Side-chain edits to a minibinder against a Thoeris anti-defense 2-like protein

The binder covered a surface where hydrophobic strand residues lay among polar and charged loops, on a Thoeris anti-defense 2-like domain-containing protein from Bacilli. All structures and binding changes described here were predicted by computation, not observed in experiments.

Target sequence: MNIAEAARISKKTQKGITRKSWTPKGPTILPTNTKSGCIVELYRLHDSLTPRWQPSADDLLADDWEPVGYLDKRD

Starting binder sequence: MTDDEVIRIAARRFRRFGGDPREMRRLVRSQLSRGYPPDDIRWIITVAIDRARRKGLSARSARRELRRVFGQ

In silico complex, binder last:
């Protein structure tokens, strides 16, 4: 799906979004309506939450966006 | 959700993680005063606390990351 479709699902479900081409260990994006903007959750590179993700033009135009089906919740 | 609900939920989650709920209430109120949606504030806090729990980080470390994430 495109980024707008994925972001709509993300806002409804509070699941992050990613690109299929980034799997299995690429970043997860959390779209927010805060000053943090889109937050990147990096598992491999920084292992941190990074605000204000800077998409490339390719990211904006991609059609391989998907909501993250992975939920590693520890309550 | 309402402003009061996100303040209470975030403070409770942070306390259950071992943090000071007064610090979390102050942080949440700061974000609300900027006009940000309560649902997004709660989501960011939940993600950061869940990540800190998975990685075995302290409540102080989680609060510092949250302050960095929200402060930019």
């Amino acid at each position: 799906m495109n980024i707008a479709e994925a972001a709509r699902i993300s806002k409804k479900t509070q699941k992050g979004i990613t690109r299929k081409s980034w799997t299995p260990k690429g970043p997860t994006i959390l779209p927010t309506n805060t000053k943090s903007g889109c937050i990147v959750e990096l598992y491999r590179l920084h292992d941190s939450l990074t605000p204000r993700w800077q998409p490339s033009a390719d990211d904006l135009l991609a059609d391989d966006w998907e909501p993250v089906g992975y939920l590693d919740k520890r309550d | 959700m309402t402003d009061d609900e996100v303040i209470r939920i975030a403070a409770r989650r942070f306390r259950r993680f071992g943090g000071d709920p007064r610090e979390m209430r102050r942080l949440v109120r700061s974000q609300l005063s900027r006009g940000y949606p309560p649902d997004d504030i709660r989501w960011i806090i939940t993600v950061a606390i869940d990540r800190a729990r998975r990685k075995g980080l302290s409540a102080r470390s989680a609060r510092r990351e949250l302050r960095r994430v929200f402060g930019q």

The 72-residue minibinder initially met the target through helix 3, the loop preceding it, and helix 4. Each round edited the best design so far, called the baseline, and was compared with it.

Round 1 introduced Y36R in the loop before helix 3, and the design ranked lower. The tyrosine had rested against target T34 and K35 and hydrogen-bonded to the K35 backbone. The arginine could not be placed reliably, so repulsion from that lysine was only a possible explanation.

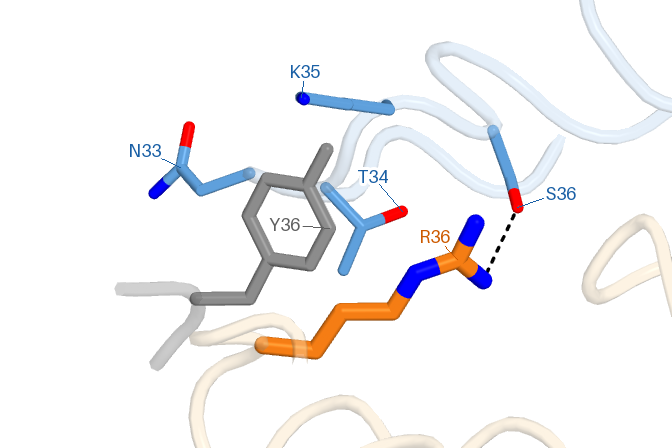
Y36R beside target T34 and K35, with the old side chain in gray, the new one in orange and target residues in blue. Dashes in these pictures mark polar contacts in a single prediction; the discussion ignores those that don't recur across predictions.

In round 2, R68I in helix 4 was predicted to be harmless but brought no gain, and the baseline stood. A hydrogen bond to the backbone of target L49 gave way to a glancing contact with target P51, suggesting that the bond contributed little.

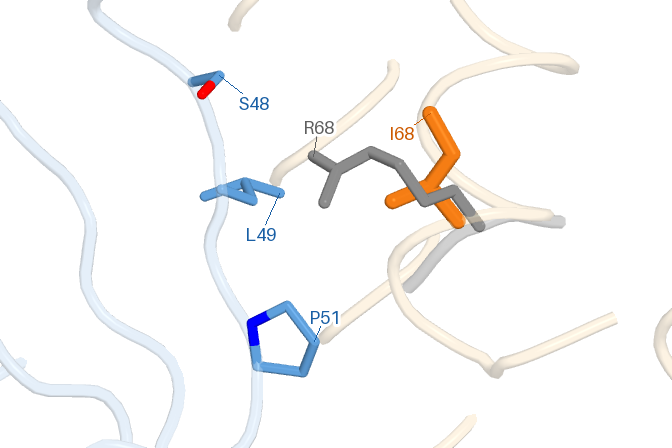
R68I with target S48, L49 and P51.

Round 3 combined S30R in helix 2 with W43F and K55Y in helix 3, and outperformed the baseline in silico. Binder position 30 made no lasting contact before or after. The phenylalanine stayed against target Q14, K15 and L30 and reached L71, giving up the tryptophan's contacts with P31 and T32 and its bond to the Q14 backbone. K55Y traded a salt bridge with target D47 for light contact with Y43 and L45, while binder R51 gained a salt bridge to target E41. No single edit could be credited, and all three were carried forward.

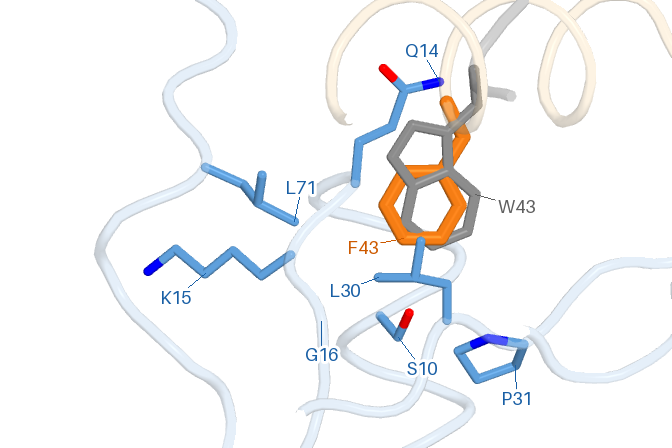
W43F with target Q14, K15, L30, P31 and L71.

R68H, in round 4, ranked about level with the baseline and was not retained. Histidine only grazed target L49 and P51, and losing the arginine's bond to the L49 backbone again appeared to cost little.

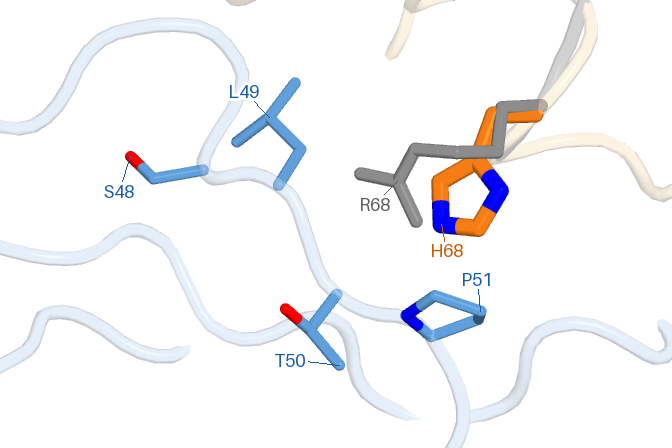
R68H with target L49, T50 and P51.

Round 5 made V69A in helix 4, an edit expected to enhance affinity greatly. Like valine, alanine lay against target I39 and L49 and bonded through its backbone to target S36, so the local contacts did not explain the gain. The smaller side chain may have let the binder settle differently, since R13 in its first helix gained bonds to the backbone of target D72 and R74. This design became the baseline.

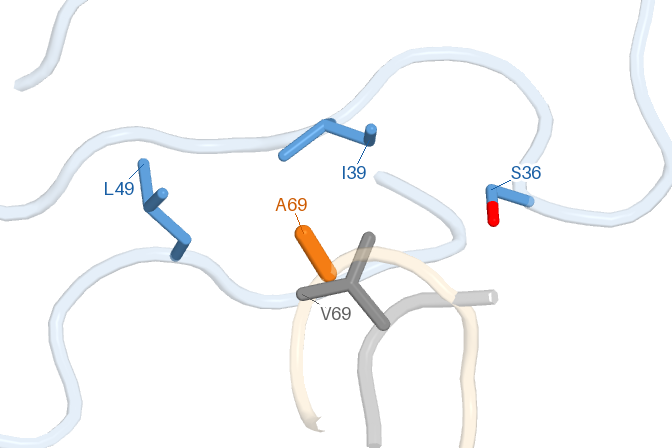
V69A with target S36, I39 and L49.

In round 6, R42L in helix 3 was predicted to be harmful and was dropped. The arginine had formed a salt bridge with target D75 and hydrogen bonds to target Q14 and the K73 backbone. Leucine, which can make neither kind of interaction, found no stable partner. Helix 1 also lost contacts with the target's C-terminal tail, suggesting that the arginine helped hold that tail in place.

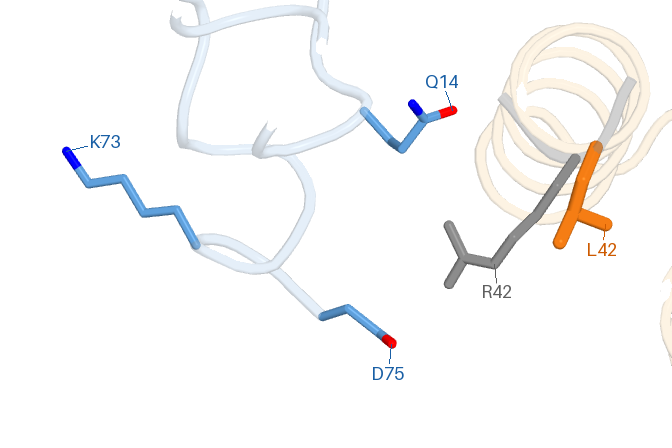
R42L with target Q14, K73 and D75.

Round 7 brought together I9L in helix 1, Y36F and F43L, and ranked far lower. Binder residue 9 lost touch with target D75. Residue 36 stayed against target T34, K35 and S36 but, lacking its hydroxyl, no longer bonded to S36. The leucine at 43 remained beside target Q14 and K15 without reaching L30 or P31. Any of these losses could have contributed, and none of the edits was kept.

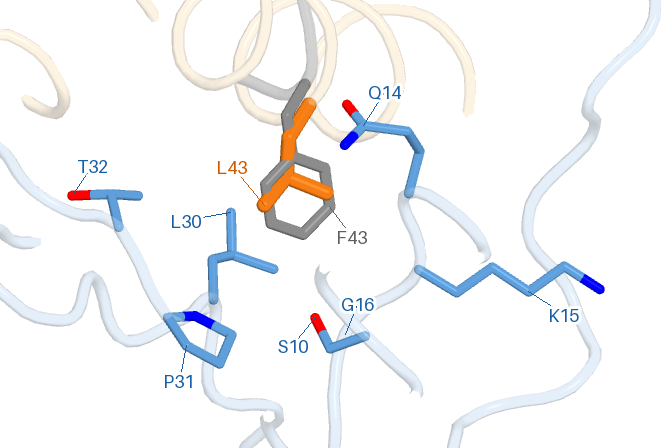
F43L with target Q14, K15, L30 and P31.

Y36D, in round 8, was predicted to be helpful and entered the baseline. The aspartate gave up the tyrosine's bonds to target S36, stayed against T34 and bonded to the K35 backbone, while binder R34 took up a bond to target S36. A preference for negative charge near target K35 would fit both this result and the poorer showing of arginine, although no salt bridge appeared.

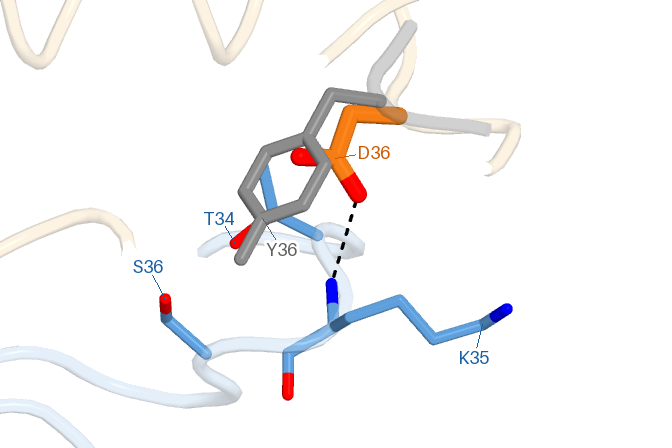
Y36D with target T34, K35 and S36.

Round 9 tested R54D in helix 3, which underperformed in silico and was set aside. The arginine's salt bridge to target E41 disappeared, and aspartate made no persistent contact. A short acid was probably ill suited to facing a glutamate.

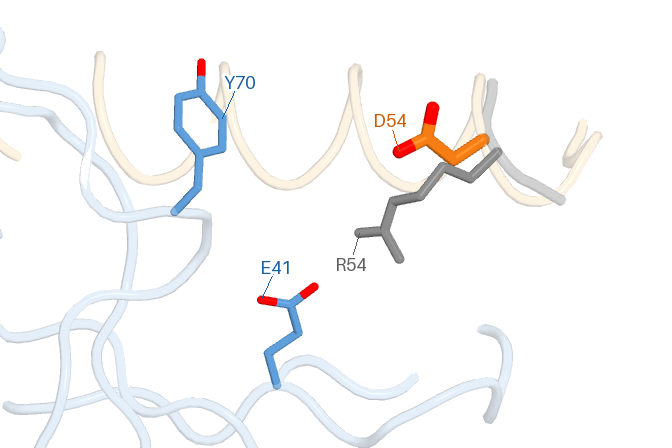
R54D with target E41 and Y70.

In round 10, I9K with the helix 3 edits D39Q and F43Y was expected to hurt badly, leaving the baseline unchanged. The lysine did not keep the isoleucine's contact with target D75, and residue 39 merely brushed target Q14, to which its backbone had bonded. The tyrosine bonded to the backbone of target K15 and touched T32, but lost the phenylalanine's contact with Y70. The separate effects could not be resolved.

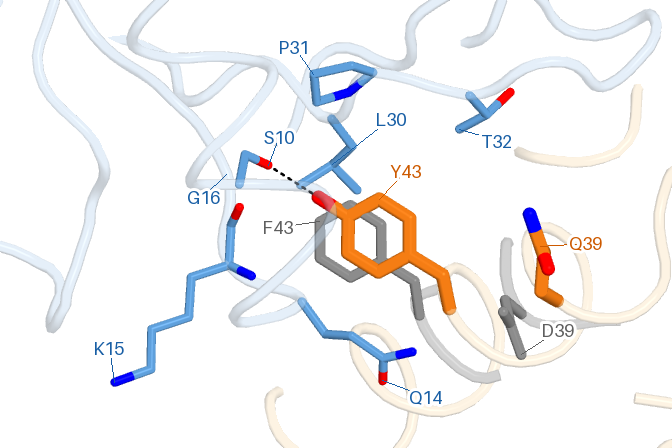
F43Y and D39Q with target Q14, K15, L30 and T32.

Round 11 made R51W in helix 3 and was expected to reduce affinity sharply. The arginine had paired with target E41 and hydrogen-bonded to target S48 and the R44 backbone. Tryptophan still lay against E41 and S48 but made none of those polar interactions. Bulk apparently could not replace them, and the arginine stayed.

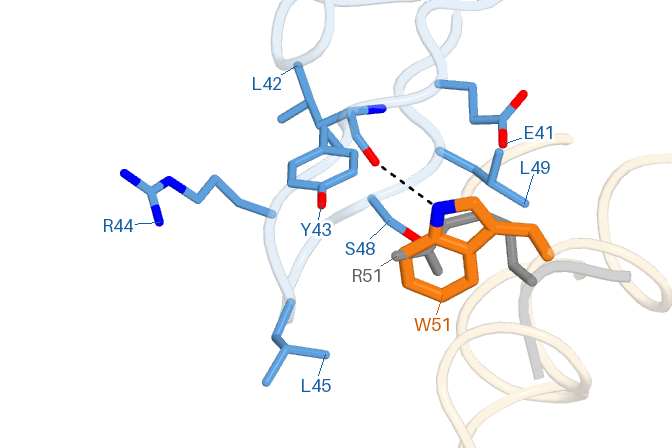
R51W with target E41, R44 and S48.

With E65A in helix 4, the round 12 design ranked lower and was discarded. The glutamate had accepted hydrogen bonds from the backbone of target D47, S48 and L49, whereas alanine only rested on L49. Those bonds seemingly outweighed any repulsion between the glutamate and target D47.

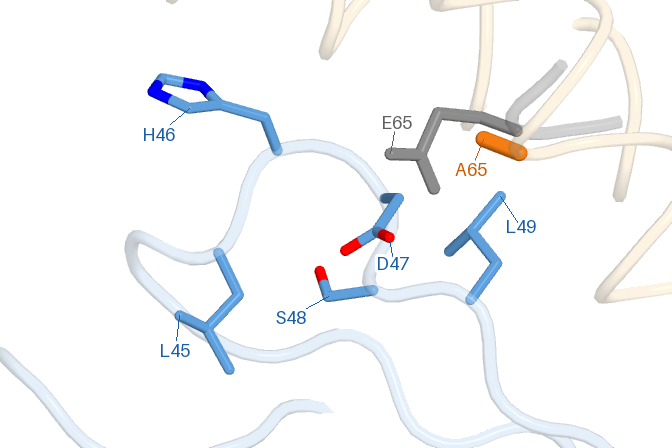
E65A with target D47, S48 and L49.

Round 13 combined the loop edit P37K with R42D and E65Q, and underperformed by a wide margin in silico. The proline's contacts with target N33 and T34 vanished. Aspartate at 42 kept a bond to target Q14 but lost the links to K73 and D75. Glutamine at 65 touched target D47 and L49 without the glutamate's backbone bonds. The latter two changes echoed rounds 6 and 12, though no edit could be singled out, and all were rejected.

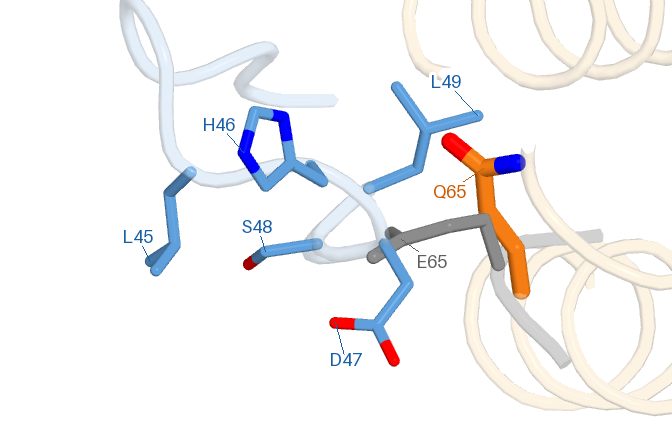
E65Q with target D47, S48 and L49.

D40W in helix 3, tried in round 14, was predicted to be very harmful and was not adopted. Tryptophan spread across target K11, P31, T32 and N33, but the aspartate's salt bridge to K11 and bond to the N33 backbone were gone. This site appeared to suit a small charged partner better than a large ring.

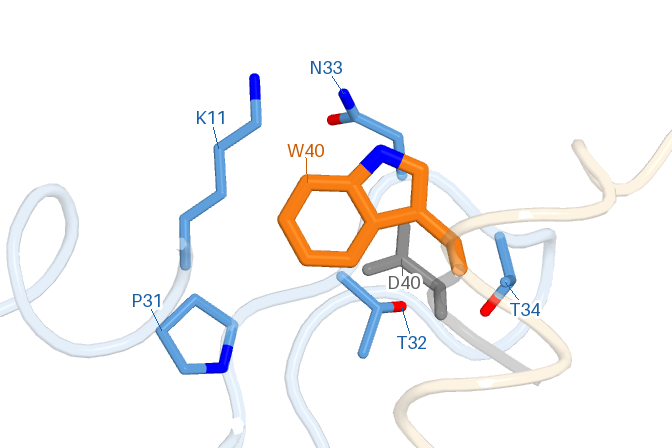
D40W with target K11, P31, T32 and N33.

Round 15 introduced D50I in helix 3, which was expected to hurt. Isoleucine preserved the contact with target Y70, but its side chain could not bond to the backbone of target L71 and D72. The aspartate, which probably helped fix the target's tail, was retained.

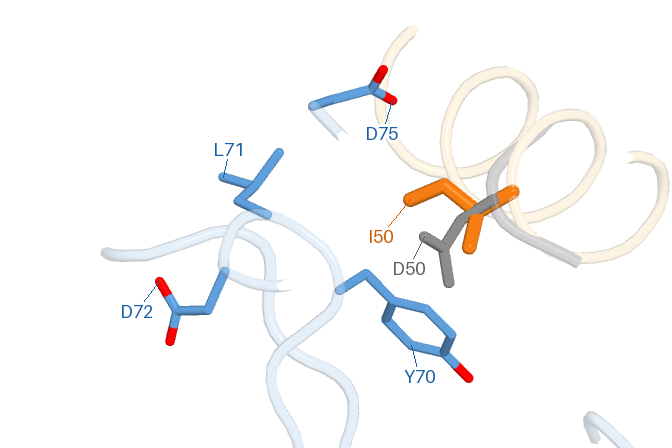
D50I with target Y70, L71 and D72.

In round 16, F43T ranked far lower and was not kept. Threonine still met target Q14 and L30 but lost K15 and Y70, plausibly because it was too small to span the surface that the ring had covered.

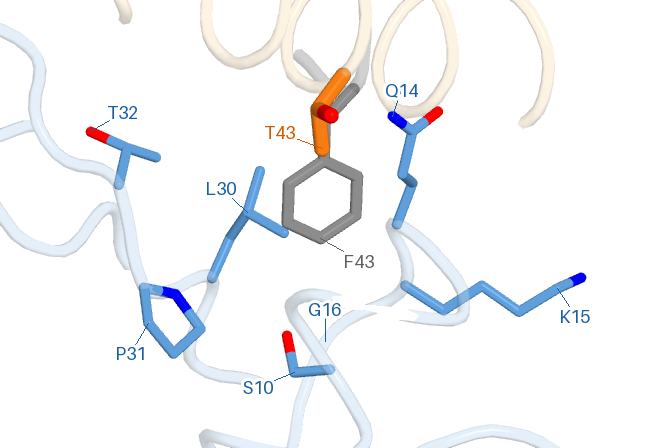
F43T with target Q14, K15 and L30.

The best design overall came from round 8 and carried S30R, Y36D, W43F, K55Y and V69A. It ranked far higher than the starting design, and its interface was predicted with confidence.

Final binder sequence: MTDDEVIRIAARRFRRFGGDPREMRRLVRRQLSRGDPPDDIRFIITVAIDRARRYGLSARSARRELRRAFGQ

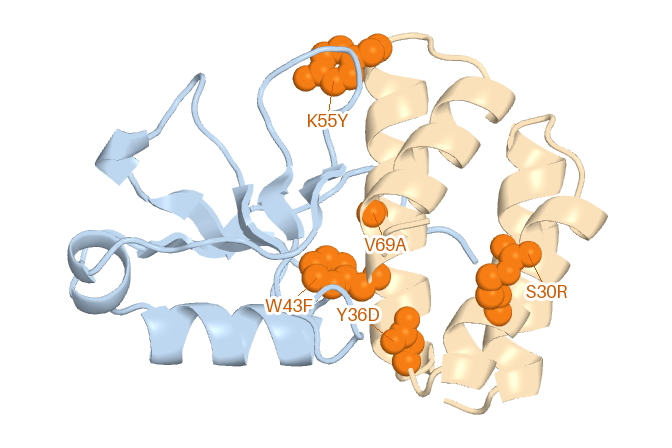
The final complex, with the target in pale blue, the binder in pale orange and side chains that differ from the start as orange spheres.

The predictions favored a compact hydrophobic center, with binder F43 over target L30 and Y70, and alanine in preference to valine at binder position 69, against target I39 and L49. Binder I44 and V47 shared this surface but were not varied. Around it, the favored side chains were charged: binder D40 facing target K11, binder R42 facing target D75, and binder R51 and R54 facing target E41. Acids at binder positions 36, 50 and 65 suited the exposed backbone of the target, while position 68 tolerated both replacements tried.

The computed results argued against replacing these charged anchors with hydrophobic residues, whether small or bulky, against reversing the charge at binder position 54, and against arginine at 36. At position 43 they disfavored threonine and, less certainly, leucine and tyrosine, which were tested only alongside other edits.